# Varying an antibody Fv against YajC

The binder covered a mostly β-strand surface of the preprotein translocase subunit YajC from Bacillaceae, where aliphatic and polar side chains lay alongside a basic patch.

Target: MVVIQYFDNTLLVLTQLVRQIPSVGDDIKIKGRKGKVISVTEMEGNIVRINVAFEKNHQKTIPLIR

Starting Fv: VH: DVQLQQSGAELVRPGASVKLSCKASGYPFTIYPMHWVKQTPVHGLEWIGAILVLPGYNAYSQKFKGKATKTADKSSSTAYMELRSLTSEDSAVYYCTIESLFDGSLEYWGQGTLVTVSS VL: DIVMTQSPKSMSMSVGERVTLSCKASENVDEGLSWYQQKPEQSPKLLIYGASNRHTGVPDRFTGSGSATDFTLTLSSVQAEDLADYYCGQDSYRPYTFGAGTKLELK

Predicted structure:
Amino acid sequence: MVVIQYFDNTLLVLTQLVRQIPSVGDDIKIKGRKGKVISVTEMEGNIVRINVAFEKNHQKTIPLIR
Amino acid sequence: DVQLQQSGAELVRPGASVKLSCKASGYPFTIYPMHWVKQTPVHGLEWIGAILVLPGYNAYSQKFKGKATKTADKSSSTAYMELRSLTSEDSAVYYCTIESLFDGSLEYWGQGTLVTVSS
Amino acid sequence: DIVMTQSPKSMSMSVGERVTLSCKASENVDEGLSWYQQKPEQSPKLLIYGASNRHTGVPDRFTGSGSATDFTLTLSSVQAEDLADYYCGQDSYRPYTFGAGTKLELK
């Protein structure tokens, strides 16, 4: 089991416990929002940081506070 | 068993500060984001922010920047939130709650700490 | 901030009746919508996550549905122990935001 931390640029979107680590280029879906894995970085403590390019499915996107 | 044990009720004067605690057990404290939520009758549930020990992440709602300071002590698996320059608007029940590692929902909640600010 | 609007504000029901609670988001929150139950003197308890997934131990009579901006929580047959305040909360975007709640009361 590995802990994945999904980022949209510098914004933490989701921390998830998984059995398999996504690969660069994989399509993923988080809370119904589609995205593509841009990078996969192994961190200390069996943690993997993944940057995702999310699709813009909204009429308007509001930046959230981080 | 996941448990979040919060510190006891606080009765404090305006202008003072208070430091609330949330002791976590039954899960890996350093890899689960811990959230803080304020509840009042007037404003309902309000998200204050989240803290994650590994890799180090500490986010605040804009409304609570300058009011709240969150810290964590991994050796005791305890999260803290200090509220400064207290006013009657800070009177509320404050919850610590753990983000799910599967979907980001707030899965486990502490019992809440009542803070009452009175002159 | 994304505004979550719940309706009705309160509802009086008899045991066994079907209840539908509404939650509307001011902006698209995709499927990042959770439902919480809060009984008097207790903390909130997660019922539904990801718009439609029951949390562990939640009875089958609770059904969440919807996406984007319009969400519902349905109780197929209300029981006495279901009398509580019900809140929706979006967790797609930060700050997380919550509805004002719906109070479910027994007639």

All structures were computed, and every statement about binding came from a prediction of the interface rather than a measurement. Numbering is sequential along each chain, and binder residues are marked VH or VL.

In the starting model, the VH loops covered target V3, Q5, L12, T15 and I47, and the CDR-H3 backbone hydrogen-bonded to target Q16 and L17. The VL loops gathered around target K31, G32 and R33, with VL D91 forming a salt bridge to the lysine. This design was the first lead.

## 1. VL position 93

Relative to the starting design, Y to L at VL position 93 weakened the predicted association with the target. The CDR-L3 tyrosine had rested against target R33 and L64, whereas the leucine could not be placed reliably. A flat ring may suit the arginine better than a branched side chain does. The tyrosine stayed.

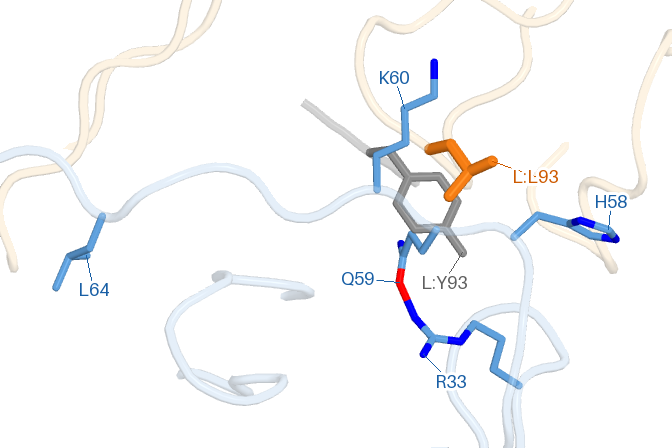
Y (gray) to L (orange) at VL position 93, with target residues in blue, including R33 and L64. Throughout, dashed lines are the polar contacts of just the one model drawn; the text goes by what most predictions agree on, which may be fewer bonds.

## 2. VH position 99

In CDR-H3, E to D at VH position 99 weakened modelled binding and was dropped. The glutamate had only grazed target L14 and T15, and the aspartate's placement was uncertain. The change kept the charge and shortened the reach, but such faint contacts did not explain the loss.

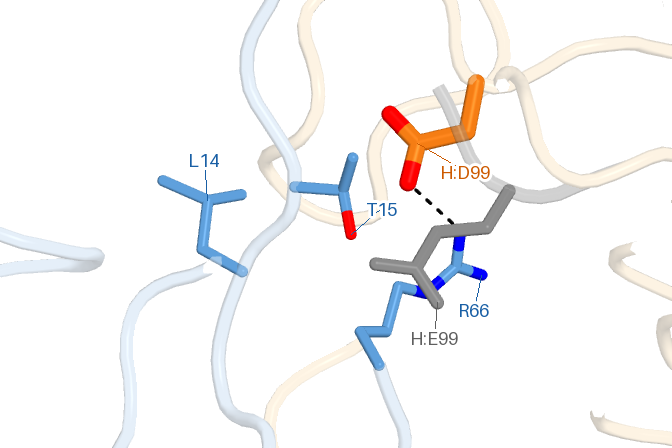
E to D at VH position 99, with target L14, T15 and R66.

## 3. VL position 92

The effect of S to Y at VL position 92 was to lower predicted affinity. The CDR-L3 serine had lightly touched target K31, and no dependable geometry emerged for the tyrosine. Its long, rigid ring may have been hard to accommodate. The serine stayed.

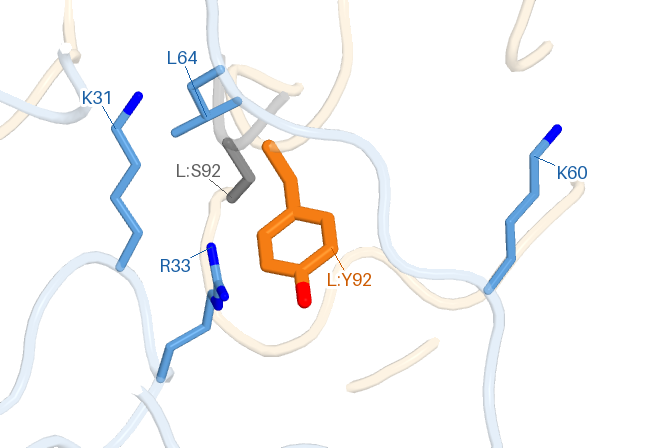
S to Y at VL position 92, with target K31, R33, K60 and L64.

## 4. VH position 101

Against the current lead, L to N at VH position 101 did not appreciably alter the computed association. The CDR-H3 leucine had made a backbone-to-backbone hydrogen bond with target L17. Asparagine could in principle do the same, but its position was too uncertain to tell. The change was not kept.

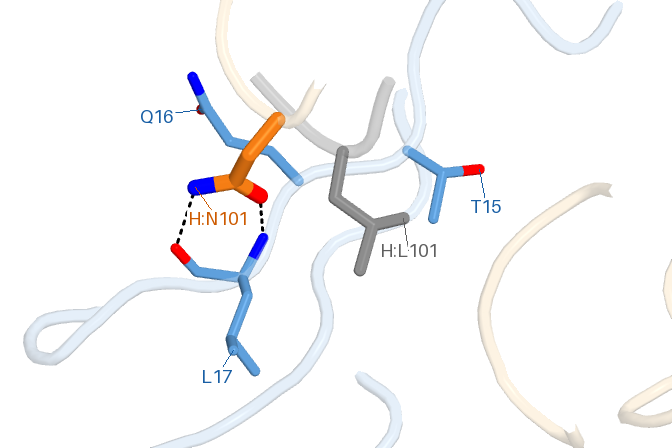
L to N at VH position 101, with target T15, Q16 and L17.

## 5. VH position 32

In CDR-H1, Y to T at VH position 32 strengthened predicted binding, and this variant became the current lead. Neither residue made a persistent contact with the target, so the contacts did not explain the gain. An indirect effect was possible, since the flanking VH I31 and VH P33 both lay against the target.

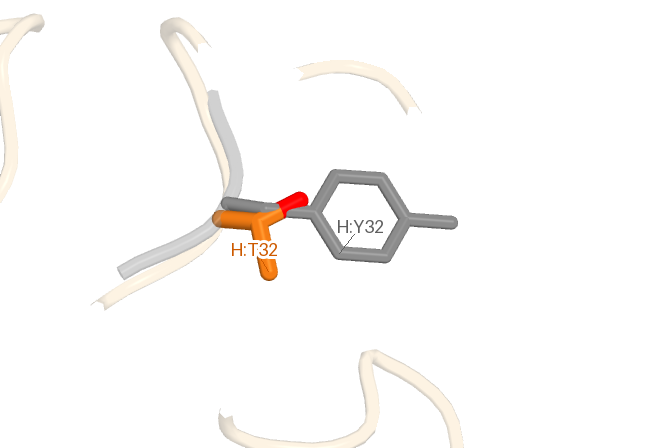
Y to T at VH position 32, with no target residue near enough to draw.

## 6. VH position 55 and VL position 93

Together, P to A at VH position 55 and Y to G at VL position 93 lowered predicted affinity. The CDR-H2 proline had pressed against target Q5, while alanine only brushed Q5 and R49. Glycine gave up the tyrosine's contact with target R33. Hydrogen bonds from the VH L54 backbone to target Q5 and from VH Y57 to the target L12 backbone also disappeared. Either change could have been responsible, and neither was kept.

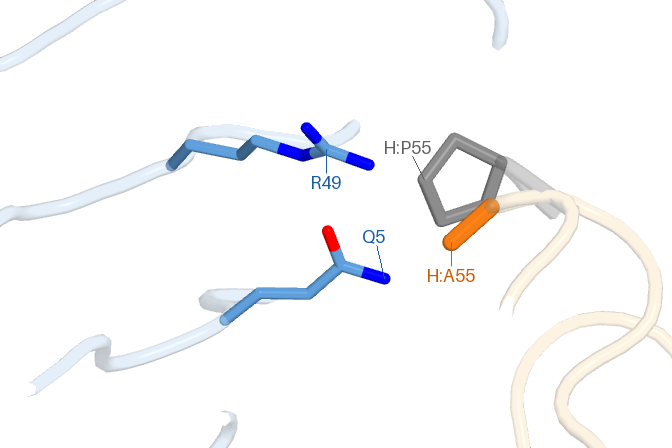
P to A at VH position 55, with target Q5 and R49.

## 7. VH position 54

Compared with the current lead, L to I at VH position 54 left the modelled association about the same. Both isomers lay against target I47 and hydrogen-bonded to target Q5 through the backbone, which probably made them interchangeable in CDR-H2. The leucine stayed.

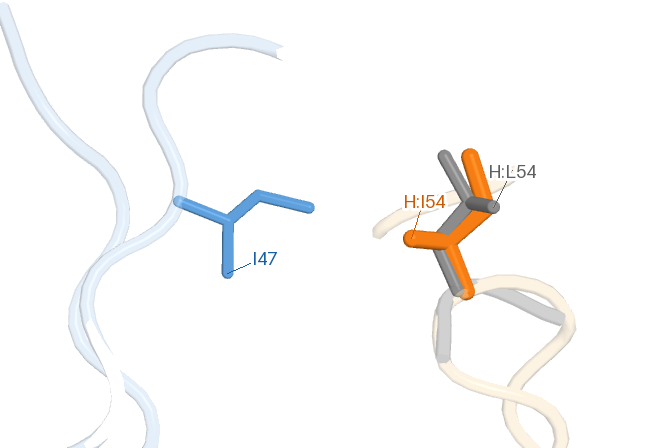
L to I at VH position 54, with target I47.

## 8. VH position 101

On the lead carrying VH T32, L to N at VH position 101 greatly weakened predicted binding and was discarded. Here the leucine had packed against target T15 as well as L17, besides making its backbone bond. Asparagine again could not be placed with confidence. Losing that nonpolar packing may explain why a change tolerated in variant 4 was now costly.

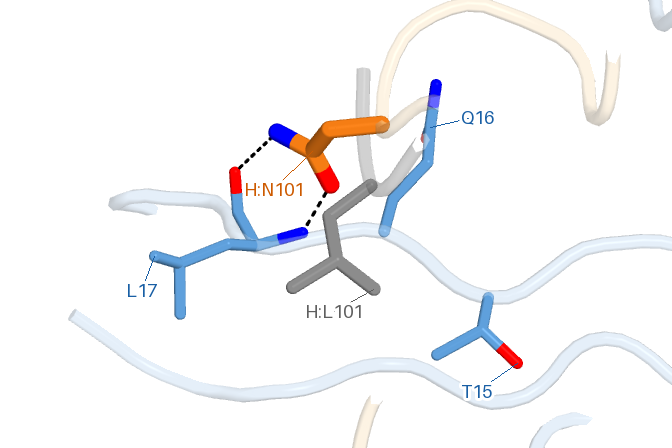
L to N at VH position 101, with target T15, Q16 and L17.

## 9. VH position 55

On its own, P to A at VH position 55 lowered computed affinity. Packing against target Q5 gave way to glancing contact with Q5 and I47. VH L54 lost its backbone hydrogen bond to target Q5, although VL Y93 gained a hydrogen bond to target R33. Proline may have held this version of the loop in a bonding geometry, and it was retained.

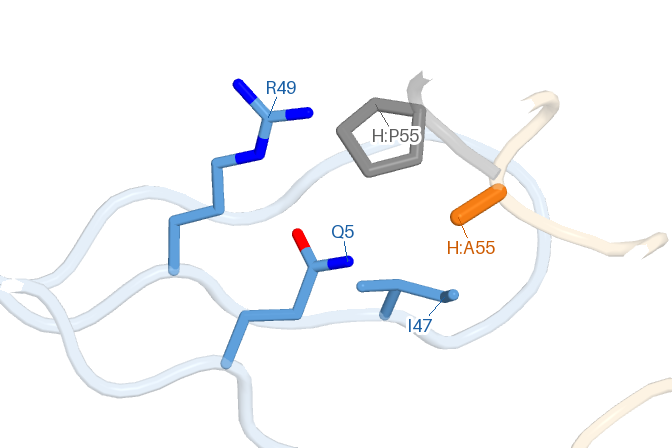
P to A at VH position 55, with target Q5, I47 and R49.

## 10. VH position 100

Relative to the current lead, S to H at VH position 100 sharply weakened the predicted association. The serine had just reached target T15, and the histidine had no reliable placement. Its bulk may have disturbed the adjoining CDR-H3 backbone, which bonded to the target strand. The change was dropped.

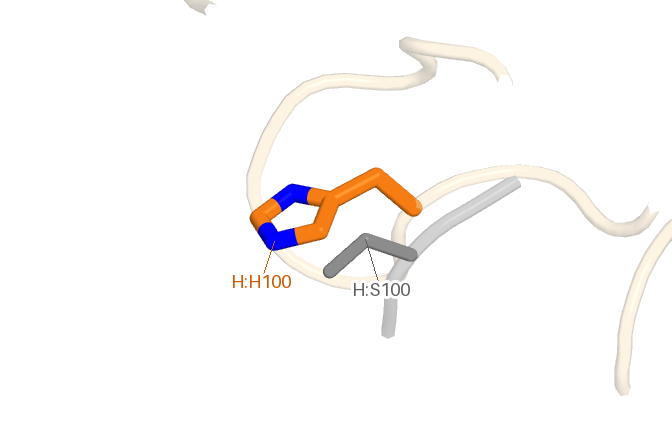
S to H at VH position 100, with no target residue near enough to draw.

## 11. VL positions 30 and 93

In CDR-L1 and CDR-L3, D to Y at VL position 30 and Y to F at VL position 93 strengthened modelled binding. Both entered the current lead. The aspartate had lain against target R33, and the new tyrosine covered target G32 as well. Phenylalanine kept the ring contact with R33 without a hydroxyl. Broader packing was a plausible cause, but neither change could be credited alone.

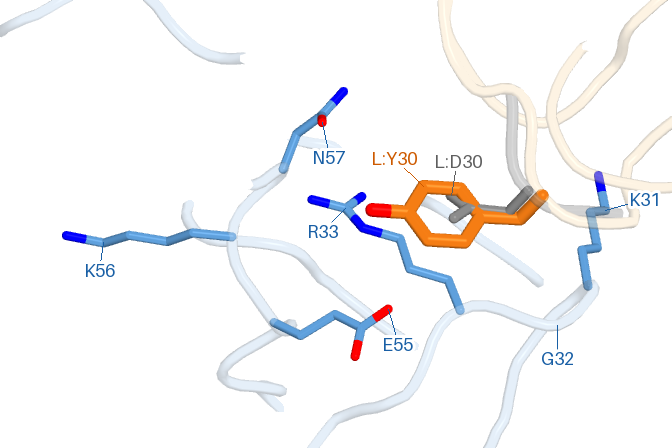
D to Y at VL position 30, with target residues including G32, R33 and E55.

## 12. VL position 30

The result of Y to Q at VL position 30 was a large fall in predicted affinity. Glutamine still met target G32 and R33, so the contact partners alone did not explain it. A rigid ring may cover the exposed glycine backbone and the arginine better than a flexible amide can. The tyrosine stayed.

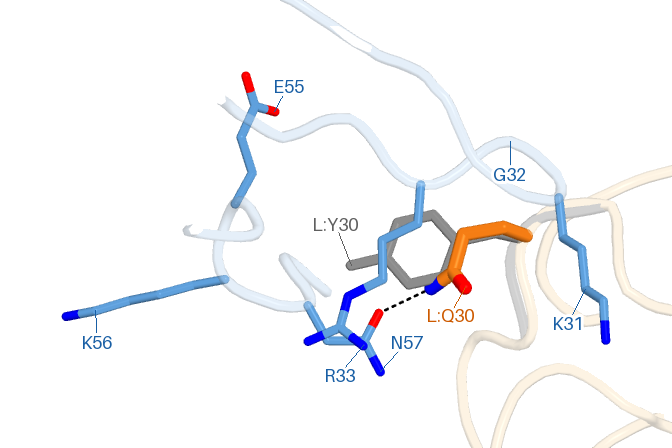
Y to Q at VL position 30, with target residues including G32, R33 and E55.

## 13. VL position 93

Against the current lead, F to W at VL position 93 weakened the computed association and was not kept. Tryptophan preserved the contact with target R33 and reached target H58, while VL D91 gained packing against target K31. These added contacts did not account for the loss, though the larger ring may have fitted less comfortably.

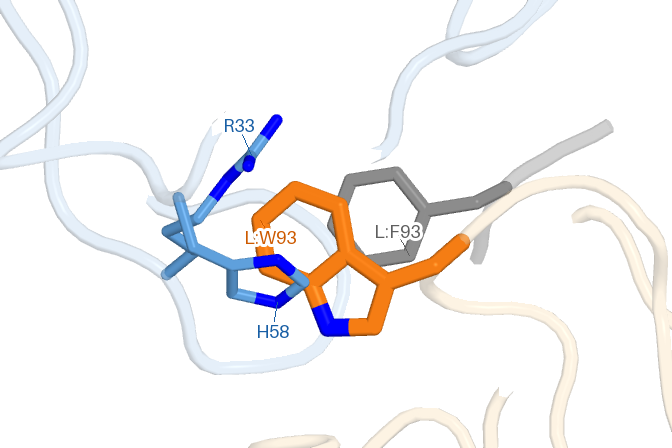
F to W at VL position 93, with target R33 and H58.

## 14. VL position 92

In CDR-L3, S to I at VL position 92 strengthened predicted binding and was carried forward. Where serine had skimmed target K31, isoleucine packed against both K31 and R33. New hydrogen bonds joined the backbones of VH G104 and VL G32 to target K31, and VL Y30 to target E55. A compact hydrophobic group probably suited the aliphatic stems of lysine and arginine better than the tyrosine of variant 3.

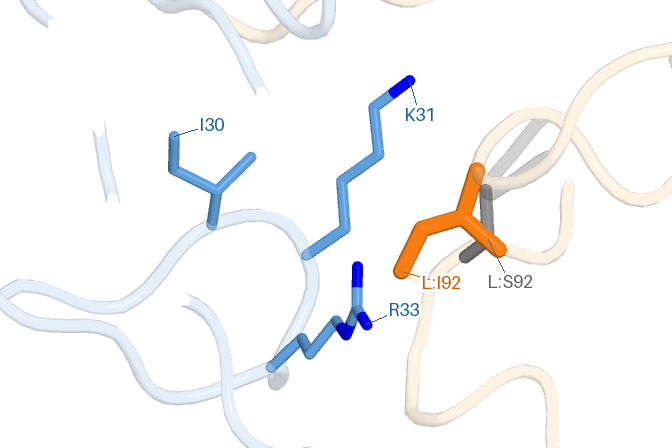
S to I at VL position 92, with target I30, K31 and R33.

## 15. VH positions 34, 52, 54 and 55

Four VH changes came together: M to L at position 34, L to S at position 52, L to N at position 54 and P to A at position 55. They raised predicted affinity, and all joined the current lead.

VH position 34 had no stable target contact before or after. At VH position 52, light contacts with target Q5, L12 and T15 narrowed to L12. VH N54 hydrogen-bonded to target Q5, replacing the leucine's backbone bond and giving up its packing on target I47. VH A55 brushed target F7 and L12 as well as Q5 and R49, which the proline had grazed. VH Y57 gained packing on target L11 but lost its bond to the L12 backbone, and VH G104 lost its bond to target K31.

No single change could be credited. The alanine, unfavorable in variant 9, may have been tolerated because asparagine offered another way to hold target Q5.

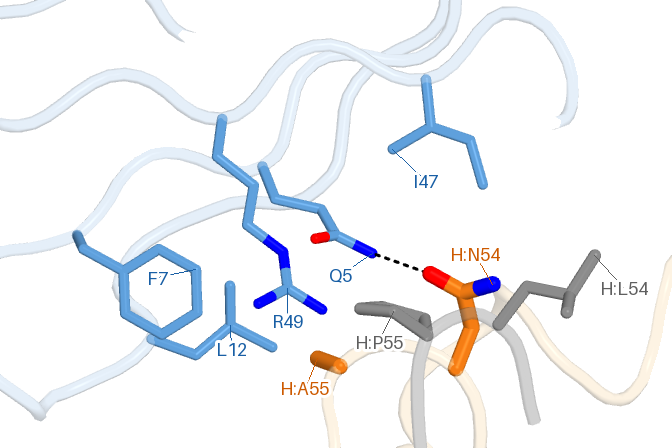
L to N at VH position 54 and P to A at VH position 55, with target Q5, F7, L12, I47 and R49.

## 16. VL position 94

Relative to the current lead, R to L at VL position 94 made little difference to the modelled association. The CDR-L3 arginine had rested on target L11 and hydrogen-bonded to the L12 backbone, whereas leucine scarcely reached L11. Those interactions apparently brought little net benefit. The arginine stayed.

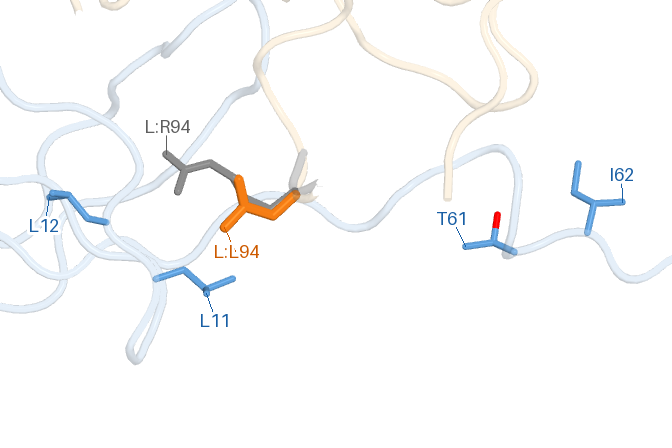
R to L at VL position 94, with target L11, L12, T61 and I62.

## 17. VH position 57

In CDR-H2, Y to L at VH position 57 left predicted binding much as it was and was not adopted. Packing against target L11 and L12 dwindled to a faint touch on L12, again suggesting that this patch tolerated a loss of contact.

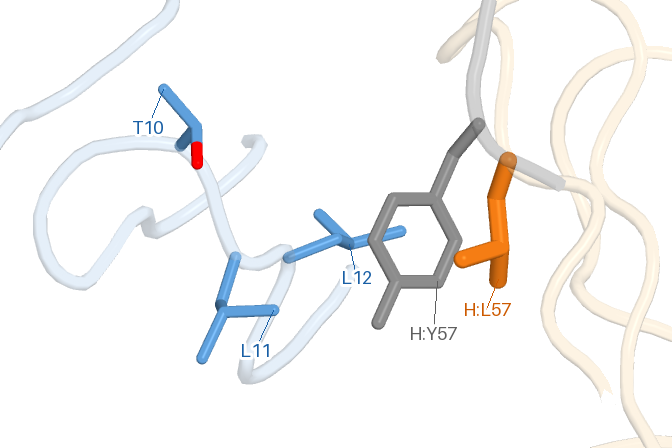
Y to L at VH position 57, with target T10, L11 and L12.

## What the predictions favored

Variant 15 was the best design, with far stronger predicted binding than the start and a confidently modelled interface. It carried T32, L34, S52, N54 and A55 in VH, and Y30, I92 and F93 in VL.

Final Fv: VH: DVQLQQSGAELVRPGASVKLSCKASGYPFTITPLHWVKQTPVHGLEWIGAISVNAGYNAYSQKFKGKATKTADKSSSTAYMELRSLTSEDSAVYYCTIESLFDGSLEYWGQGTLVTVSS VL: DIVMTQSPKSMSMSVGERVTLSCKASENVYEGLSWYQQKPEQSPKLLIYGASNRHTGVPDRFTGSGSATDFTLTLSSVQAEDLADYYCGQDIFRPYTFGAGTKLELK

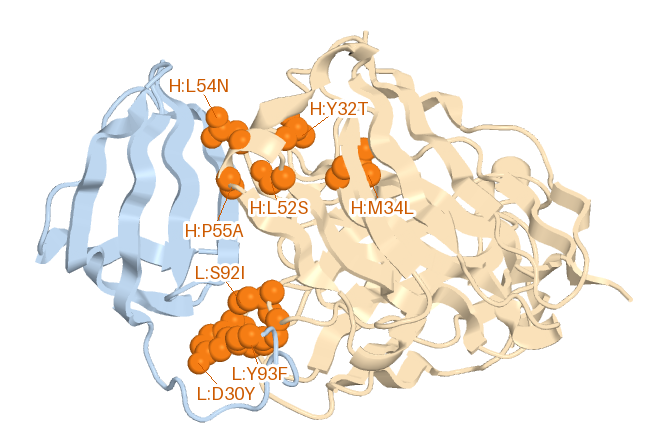
The final complex, with the target pale blue, the binder pale orange and side chains that differ from the start as orange spheres.

Around target K31, G32 and R33, the predictions favored close packing: an aromatic ring at VL position 30, a compact hydrophobic side chain at VL position 92 and a single aromatic ring at VL position 93. These accompanied the VL D91 salt bridge and backbone hydrogen bonds to target K31.

Along target T15 to L17, they favored a small residue at VH position 100 and leucine at VH position 101, with CDR-H3 bonding through its backbone. Every lead kept a hydrogen bond from VH position 54 to target Q5, and threonine was preferred to tyrosine at VH position 32 despite making no steady contact. Near target L11 and L12, VH position 57 and VL position 94 each tolerated leucine.

The predictions argued against glutamine at VL position 30, tyrosine at VL position 92, and leucine or tryptophan at VL position 93, as well as aspartate at VH position 99 and histidine at VH position 100. Asparagine at VH position 101 and alanine at VH position 55 were risks whose predicted cost appeared to depend on the rest of the binder.